The target was an SMI1/KNR4 family protein from Micrococcales.

Target sequence: MTQRPALPELYERMVEAELTEIHPWALLLGDKWEHRATHIEEVFPGWEIVPFARRTDNDDVACWDGHRVVLIDDYDLMRDNGVVRRHVMREYPSMDEWLHTAVQDFIEFGPL

Starting nanobody (numbered sequentially along the chain): EVQLVESGGGLVQAGGSLRLSCVASGITKGIALWAWYRQPPGNERDWVATIVLDLELYADSVKGRFTVSRDNAKNTLYLQMNSLEPEDTATYYCWDYRFSIWGQGTLVTVSS

Here is the predicted structure of the unmutated complex.
């Protein structure tokens, strides 16, 4: 089993509070988490990241690397000379910053 | 049945302060994501502030003047409004993410 970092306490608090969807984000829970984590390990072997949320509009995935959140696309792969590239499309300095951004975006396009 | 009821609105002179309350009833679990919106006379509803878990977000127009907070034991969301300006005149609404419900609103009138 790969040495995956523990998710921040914020993640558990979101799950406990049933804050599992903030459009377009959805938390990866149960079997969905297991399937996505397996796929990420197959595509990016040895990358010590933990998926925790996906975008429902394009299926990009947010992962925790122990220090930051990285947004990756594990289905539309980029390659350097035939080798799969660990491309980070966007990063957030913390999961708190990811949540702040997710809520800000939702407010902009949300409950009207 | 879940309901949100705002209170604390009224007439205040510019530079004054008011504290709005929004009481949630009919819930079995605390609300993780709450927001204040306001609708100035003859205008669309604008976002004011959001509280999500421990994070507070504010519209630029109210930063430093307004503070959102909550009391989970009372299922109550607060908006402390300081240094009020005539442009803050609006009906203020409480909004709940989980059920996508609005309160009936409380009118704030700021006189010059």
């Amino acid at each position: 089993m790969t040495q995956r970092p523990a998710l921040p306490e914020l993640y558990e608090r979101m799950v406990e509070a049933e804050l599992t969807e903030i459009h377009p984000w959805a938390l990866l829970l149960g079997d969905k988490w297991e399937h996505r984590a397996t796929h990420i390990e197959e595509v990016f072997p040895g990358w010590e990241i933990v998926p925790f949320a996906r975008r429902t509009d394009n299926d990009d995935v947010a992962c925790w690397d122990g220090h930051r959140v990285v947004l990756i696309d594990d289905y539309d792969l980029m390659r350097d000379n035939g080798v799969v590239r660990r491309h980070v499309m966007r990063e957030y300095p913390s999961m708190d910053e990811w949540l702040h951004t997710a809520v800000q975006d939702f407010i902009e396009f949300g409950p009207l | 049945e879940v309901q949100l009821v705002e209170s604390g609105g009224g007439l205040v002179q510019a530079g004054g302060s008011l504290r709005l309350s929004c009481v949630a009833s009919g819930i079995t679990k605390g609300i993780a994501l709450w927001a204040w919106y306001r609708q100035p006379p003859g205008n669309e509803r604008d976002w004011v502030a959001t509280i999500v878990l421990d994070l507070e977000l504010y519209a630029d127009s109210v930063k430093g003047r307004f503070t959102v907070s909550r009391d989970n034991a009372k299922n109550t969301l607060y908006l402390q409004m300081n240094s009020l300006e005539p442009e803050d005149t609006a009906t203020y609404y409480c909004w709940d993410y989980r059920f996508s419900i609005w309160g009936q609103g409380t009118l704030v009138t700021v006189s010059s």

Every structure and effect on binding described here came from computation rather than experiment.

## Step 1: positions 53 and 97

Predicted binding to the target, given p.Leu53Phe/p.Tyr97His, rose, and this variant became the reference. In CDR2, Leu53 had rested on target Arg13, Met14 and Leu19; the larger Phe also reached Leu10, Ala17 and Leu99. In CDR3, His97 kept tyrosine's contact with target Phe106 and its hydrogen bond to the Glu21 backbone, but packed less widely. Better filling of a mostly nonpolar pocket was a plausible cause, though neither mutation was tested alone.

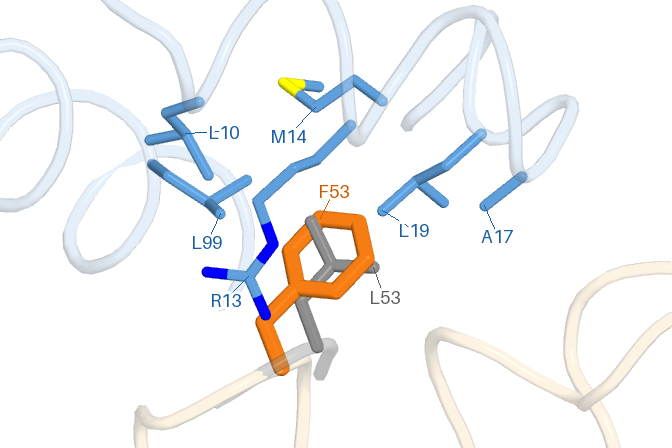
Close-up of p.Leu53Phe with target Leu10, Arg13, Met14, Ala17, Leu19 and Leu99, showing the old side chain in gray, the new one in orange and the target in blue. Only one of the repeated predictions is pictured each time, with dashes for its possible hydrogen bonds; the text goes by what most predictions agree on, which may be fewer bonds.

## Step 2: positions 33, 53, 54 and 55

Set against p.Leu33Glu/p.Phe53Tyr/p.Asp54Ser/p.Leu55Tyr, the reference remained by far the better predicted binder. The variant could not be placed reliably on the target. Likely costs included putting a charge where CDR1's Leu33 had touched target Leu19 and Val103, and removing Asp54's salt bridge to target Arg13.

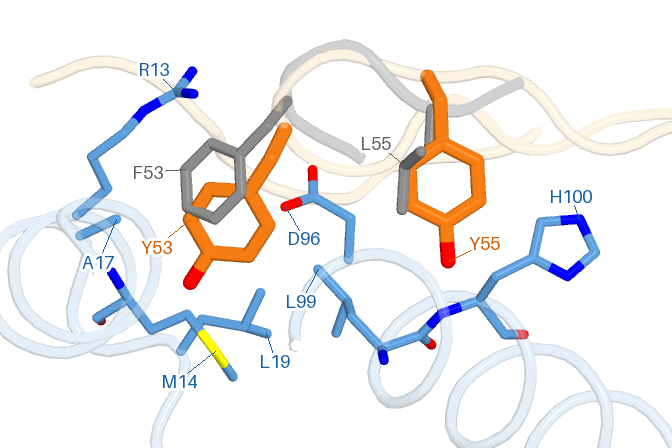
p.Phe53Tyr/p.Leu55Tyr laid onto the earlier pose, near target Arg13, Met14, Leu99 and His100.

## Step 3: positions 53 and 97

Once p.Phe53Tyr/p.His97Asn was in place, the nanobody was predicted to bind much more loosely. Tyr53 hydrogen-bonded to the backbone of target Arg13 and Met14, but no longer packed against Met14, Ala17 or Leu19. Asn97 held the target's Glu21 backbone and lost Phe106, while the binder's Asp54 lost its salt bridge. The new hydrogen bonds apparently could not pay for these losses.

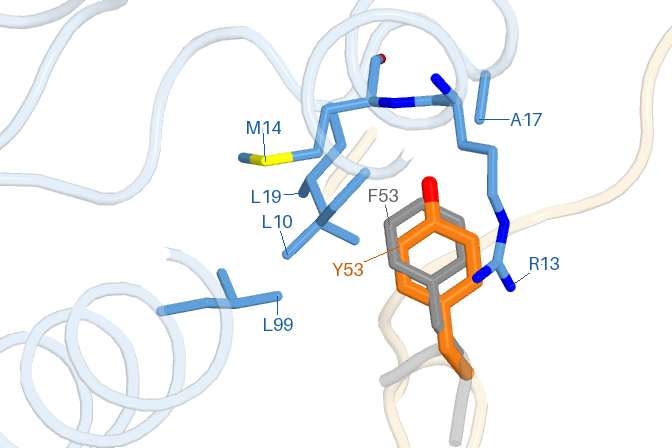
p.Phe53Tyr among target Leu10, Arg13, Met14, Ala17, Leu19 and Leu99.

## Step 4: positions 29 and 57

With p.Lys29Ile/p.Leu57Ile, the modelled grip on the target was about the same, so the reference stayed. In CDR1, Ile29 traded lysine's bonds to the target's Glu16 backbone and Glu18 side chain for packing on Ala17 and Glu18. In CDR2, Ile57 touched target His100, Val103 and Gln104 just as leucine had. Lysine's charge therefore seemed dispensable.

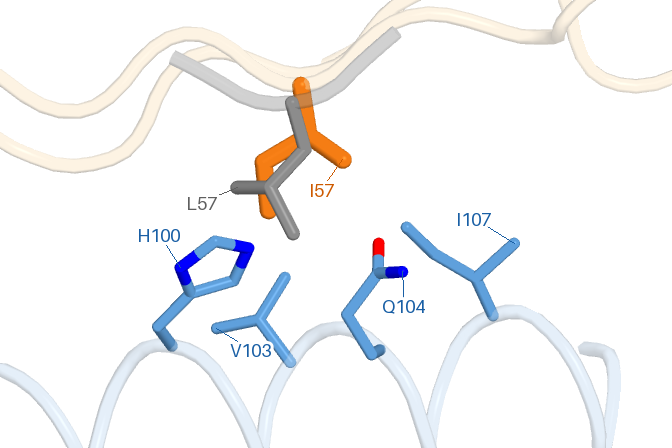
p.Leu57Ile beside target His100, Val103, Gln104 and Ile107.

## Step 5: positions 33 and 55

Computed binding, given p.Leu33Tyr/p.Leu55Ala, improved, making this the new reference. Tyr33 kept target Leu19 and Val103 and extended to Ile22, whereas CDR2's Ala55 gave up leucine's contacts with target Leu99 and His100. The binder's Tyr37 and Trp95 also shifted from target Pro111 to Leu112. The aromatic ring's wider coverage of nonpolar surface probably outweighed the loss at 55.

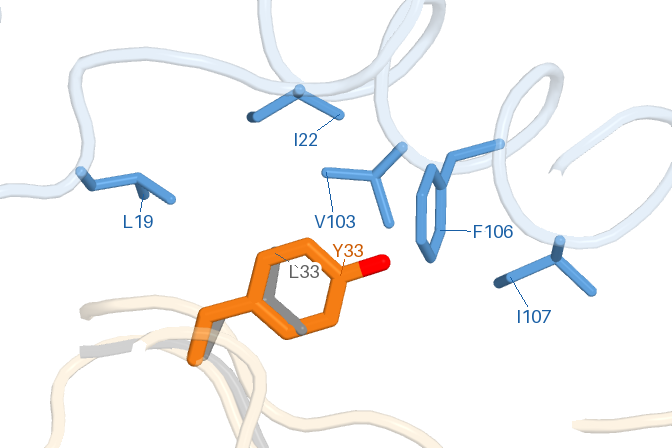
p.Leu33Tyr with target Leu19, Ile22, Val103, Phe106 and Ile107.

## Step 6: positions 31 and 54

When p.Ile31Pro/p.Asp54Glu went in, the reference was matched as a predicted binder, and it was retained. Position 31 in CDR1 made no lasting contact either way, and the longer Glu54 preserved the salt bridge to target Arg13. The binder's Lys29 lost its salt bridge to target Glu18 at no evident net cost.

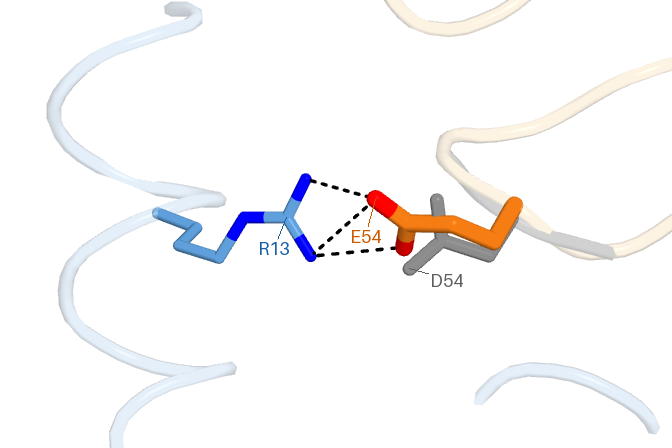
p.Asp54Glu next to target Arg13.

## Step 7: positions 33, 53, 57 and 98

Once the p.Tyr33Val/p.Phe53Glu/p.Leu57Thr/p.Arg98Lys variant was modelled, its predicted binding was far looser, and no dependable pose emerged. Val33 and Thr57 shortened side chains that had covered target Val103 and its surroundings. Glu53 would have put a carboxylate among target Leu10, Met14 and Leu19, a probable penalty, though the mutations could not be judged separately.

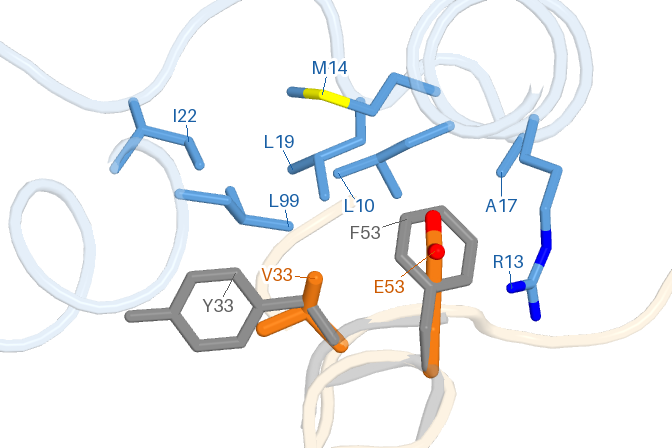
p.Tyr33Val/p.Phe53Glu superimposed on the earlier pose, with target Leu10, Met14, Leu19 and Ile22.

## Step 8: positions 30, 54, 55 and 99

With p.Gly30Pro/p.Asp54Glu/p.Ala55Leu/p.Phe99Tyr, the nanobody was predicted to grip the target better, and all four mutations entered the reference. The restored Leu55 lay against target His100 and Val103, where alanine had made no stable contact, and Glu54 still paired with target Arg13. The binder's Arg98 gained a hydrogen bond to the target's Ala17 backbone, while Phe53 let go of target Leu19 and Leu99.

Neither Pro30 in CDR1 nor Tyr99 in CDR3 touched the target consistently. The recovered packing at 55 may have helped, as might a loop stiffened by proline.

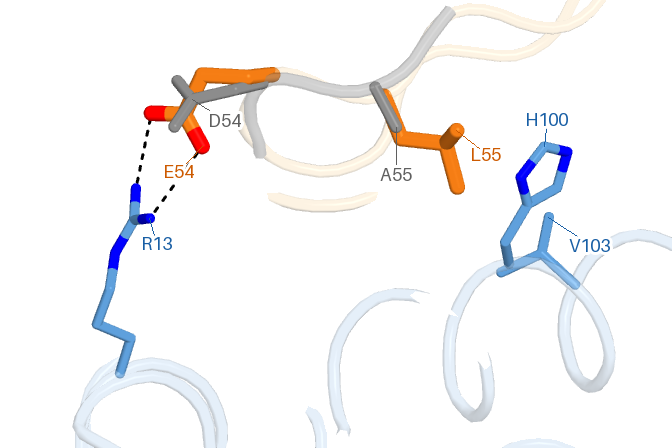
p.Asp54Glu/p.Ala55Leu with target Arg13, His100 and Val103.

## Step 9: positions 29 and 31

Modelled binding, given p.Lys29Arg/p.Ile31Leu, stayed level, and the reference was unchanged. Arg29 kept the hydrogen bond to the target's Glu16 backbone but not lysine's salt bridges to Glu16 and Glu18. Leu31, like isoleucine, found no steady partner. As in step 4, the ion pairs at 29 seemed to add little.

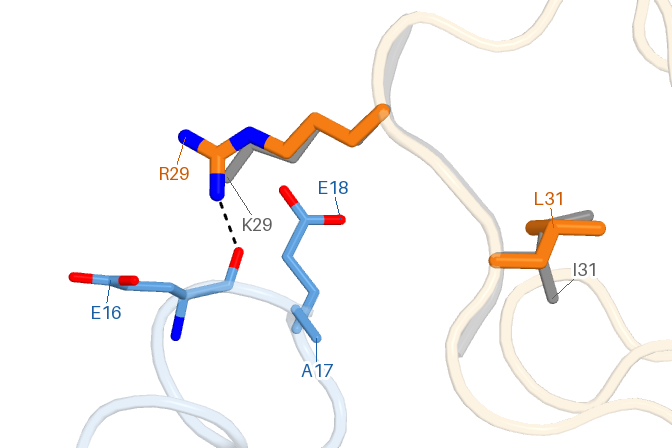
p.Lys29Arg/p.Ile31Leu near target Glu16, Ala17 and Glu18.

## Step 10: positions 54, 55, 57 and 98

Compared with p.Glu54Arg/p.Leu55Met/p.Leu57Glu/p.Arg98Thr, the reference was expected to be much the stronger binder. The variant's position on the target was uncertain. Arg54 would have faced the like charge of target Arg13, Glu57 brought an acid toward target Val103 and Ile107, and Thr98 could not replace CDR3's salt bridge to target Glu18. Any of these might have contributed.

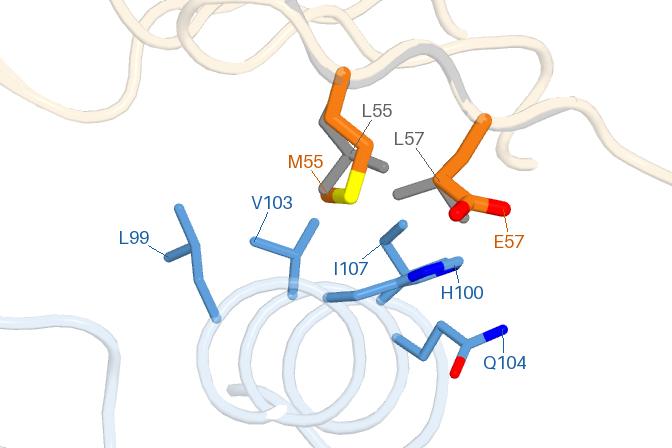
p.Leu55Met/p.Leu57Glu laid onto the earlier pose, along target His100, Val103, Gln104 and Ile107.

## Step 11: positions 29 and 95

Once p.Lys29His/p.Trp95Ile was introduced, the binder was computed to bind more loosely. His29 hydrogen-bonded to target Glu18 in place of lysine's salt bridges. In CDR3, Trp95 had spanned target Phe106 and Leu112, but Ile reached only Leu112. Since position 29 had tolerated other changes, losing the broad indole ring was the likelier cause.

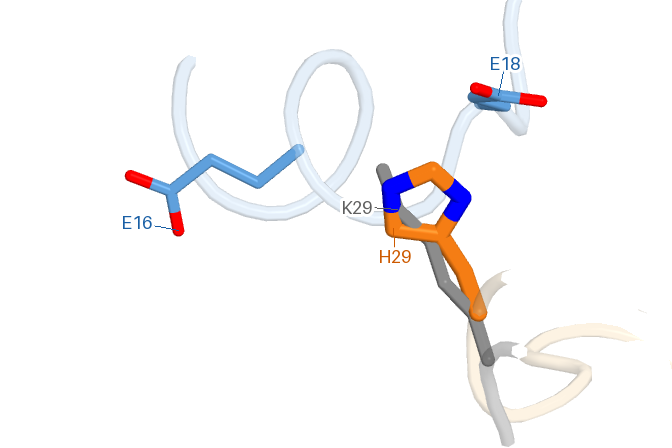
p.Lys29His beside target Glu16 and Glu18.

## Step 12: positions 29, 33, 57 and 98

With p.Lys29Tyr/p.Tyr33Lys/p.Leu57Ile/p.Arg98Asn, the predicted grip was far worse. Lys33 lost target Ile22 and Phe106, and Ile57 lost target Gln104 and Ile107. Tyr29 hydrogen-bonded to target Glu18, but neither it nor Asn98 could form a salt bridge there. Ile57 had been tolerated in step 4, so suspicion fell more on the charge placed against nonpolar surface at 33 and the loss of Arg98.

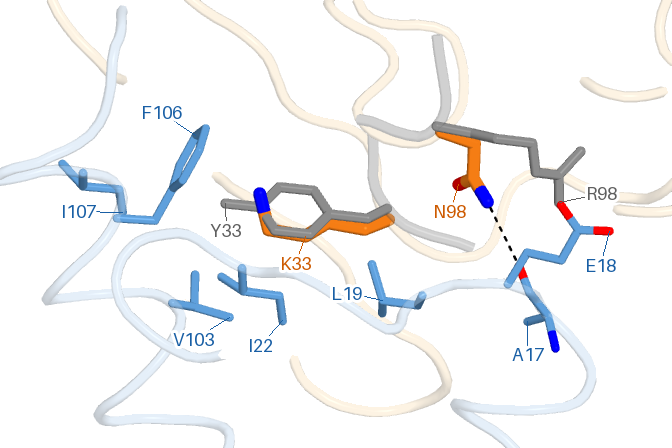
p.Tyr33Lys/p.Arg98Asn with target Glu18, Leu19, Ile22, Val103 and Phe106.

## Step 13: positions 53 and 95

Predicted binding, given p.Phe53Tyr/p.Trp95Phe, dropped sharply, and the nanobody docked differently. Tyr53 left the target helix bearing Leu10, Arg13, Met14 and Ala17 and touched only Leu19. Phe95 had no lasting contact. Every Tyr53 variant had fared badly, suggesting that the pocket disfavored a hydroxyl, although each carried other mutations.

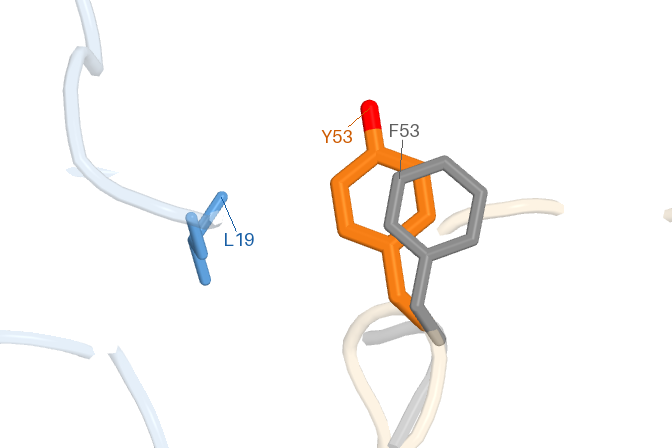
p.Phe53Tyr near target Leu19, with the old binder laid onto the new pose.

## Step 14: positions 29, 97, 98 and 100

When p.Lys29Asn/p.His97Phe/p.Arg98His/p.Ser100Asp was tried, the reference remained the far better binder in the prediction. The pose changed, moving Phe97 from histidine's site by target Leu19, Glu21 and Phe106 to the helix face from His100 to Ile107. His98 only grazed target Ile107, and Asn29 and Asp100 made no stable contacts. Removing both basic partners of target Glu18 may have helped unseat the loops.

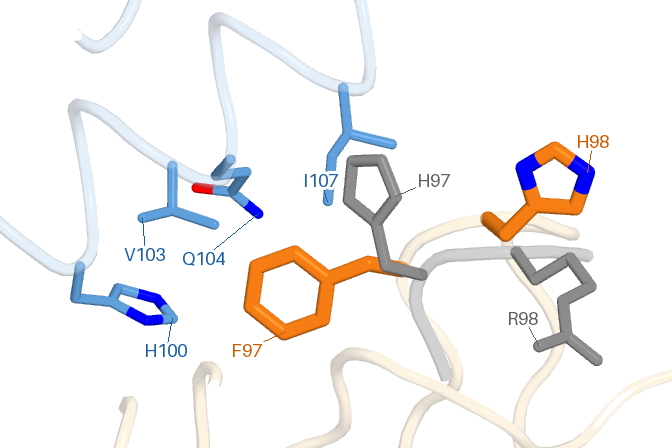
p.His97Phe/p.Arg98His by target His100, Val103, Gln104 and Ile107, with the old binder laid onto the new pose.

## Step 15: positions 50 and 95

Once the variant carried p.Thr50Phe/p.Trp95Met, it was predicted to bind much less tightly. In CDR2, Phe50 pressed on target Val103 and Ile107, which threonine had only brushed, but the binder's Tyr33 and Leu55 both lost Val103. Met95 touched target Pro111 instead of Phe106 and Leu112. The added bulk may have crowded its neighbors while methionine failed to replace the indole.

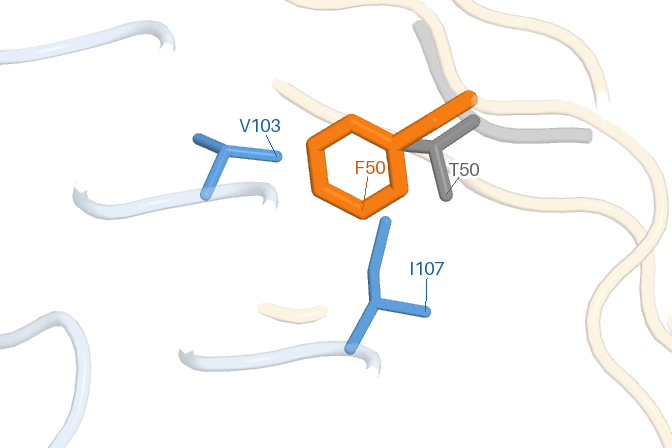
p.Thr50Phe against target Val103 and Ile107.

## Step 16: positions 29, 50, 53 and 57

With p.Lys29Gln/p.Thr50Lys/p.Phe53Ile/p.Leu57Ile, the computed grip was much poorer, and no trustworthy complex was obtained. Lys50 would have placed a charge beside target Val103 and Ile107, and Ile53 offered the pocket less surface than a ring. Both were plausible causes, but without a pose the explanation stayed tentative.

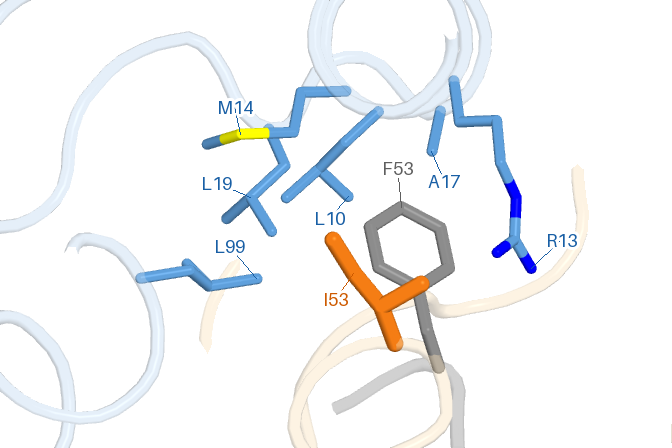
p.Phe53Ile overlaid on the earlier pose, among target Leu10, Arg13, Met14 and Ala17.

## Step 17: positions 53 and 57

Expected binding, given p.Phe53Val/p.Leu57Ser, fell. Val53 still touched target Leu10 and Arg13 but no longer Met14 or Ala17. Ser57 exchanged leucine's packing along the target helix for a hydrogen bond to His100. Both smaller side chains probably left useful surface uncovered.

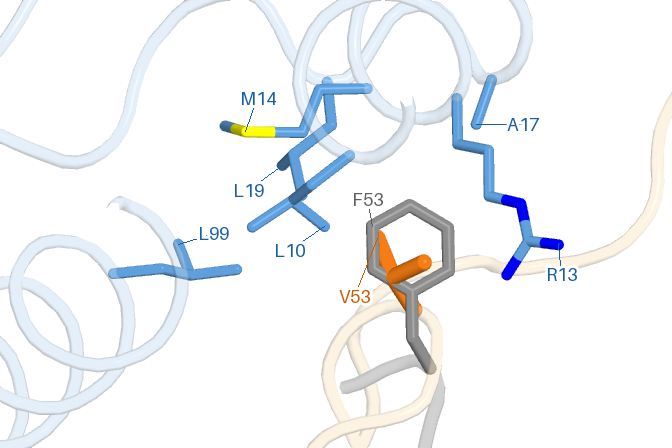
p.Phe53Val with target Leu10, Arg13, Met14 and Ala17.

## Step 18: positions 50 and 55

Measured against p.Thr50Leu/p.Leu55His in the model, the reference was still the better predicted binder. Leu50 packed against target Val103 and Ile107, while His55 left target His100 and Val103 to hydrogen-bond with Asp96. The binder's Tyr33, Leu57 and His97 lost target Ile22, Gln104 and Phe106, respectively. As in step 15, enlarging position 50 came with losses elsewhere, though its own share was unclear.

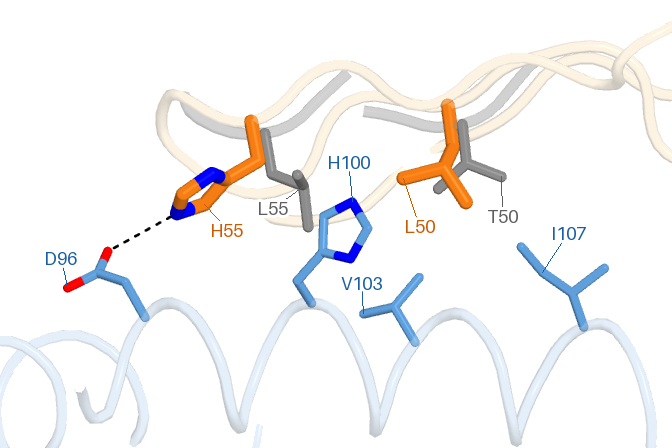
p.Thr50Leu/p.Leu55His with target Asp96, His100, Val103 and Ile107.

## The resulting design

The best design was the reference from step 8, carrying p.Gly30Pro/p.Leu33Tyr/p.Leu53Phe/p.Asp54Glu/p.Tyr97His/p.Phe99Tyr relative to the start. It was predicted to bind far better than the starting nanobody, with a confidently modelled interface.

Final sequence: EVQLVESGGGLVQAGGSLRLSCVASGITKPIAYWAWYRQPPGNERDWVATIVFELELYADSVKGRFTVSRDNAKNTLYLQMNSLEPEDTATYYCWDHRYSIWGQGTLVTVSS

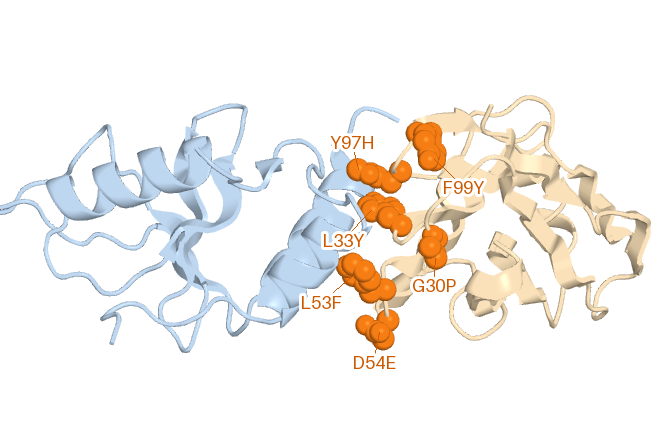
The whole final complex, with the target in pale blue, the binder in pale orange and side chains that differ from the start as orange spheres.

## What the target wanted

The predictions favored broad nonpolar coverage. Phe suited binder position 53, against target Leu10, Arg13, Met14 and Ala17, and Tyr suited 33, across target Leu19, Ile22, Val103 and Phe106. Trp95 covered target Phe106 and Leu112, and every variant replacing it did worse. Aliphatic side chains at 55 and 57 fitted the target helix from His100 to Ile107, with 55 the more dispensable. Framework Trp47 added contact with target Ile107, and Tyr37 and Trp102 with Leu112.

Among polar contacts, the models favored Asp or Glu at binder position 54 for target Arg13, Arg at 98 for target Glu18, and His at 97 for the target's Glu21 backbone. Binder positions 29 and 31 were more forgiving.

The predictions argued against charges at 33, 50, 53 or 57, a hydroxyl or a small side chain at 53, extra bulk at 50, and trading packing for an isolated hydrogen bond. Because mutations always came in groups, these preferences were inferred from recurring patterns.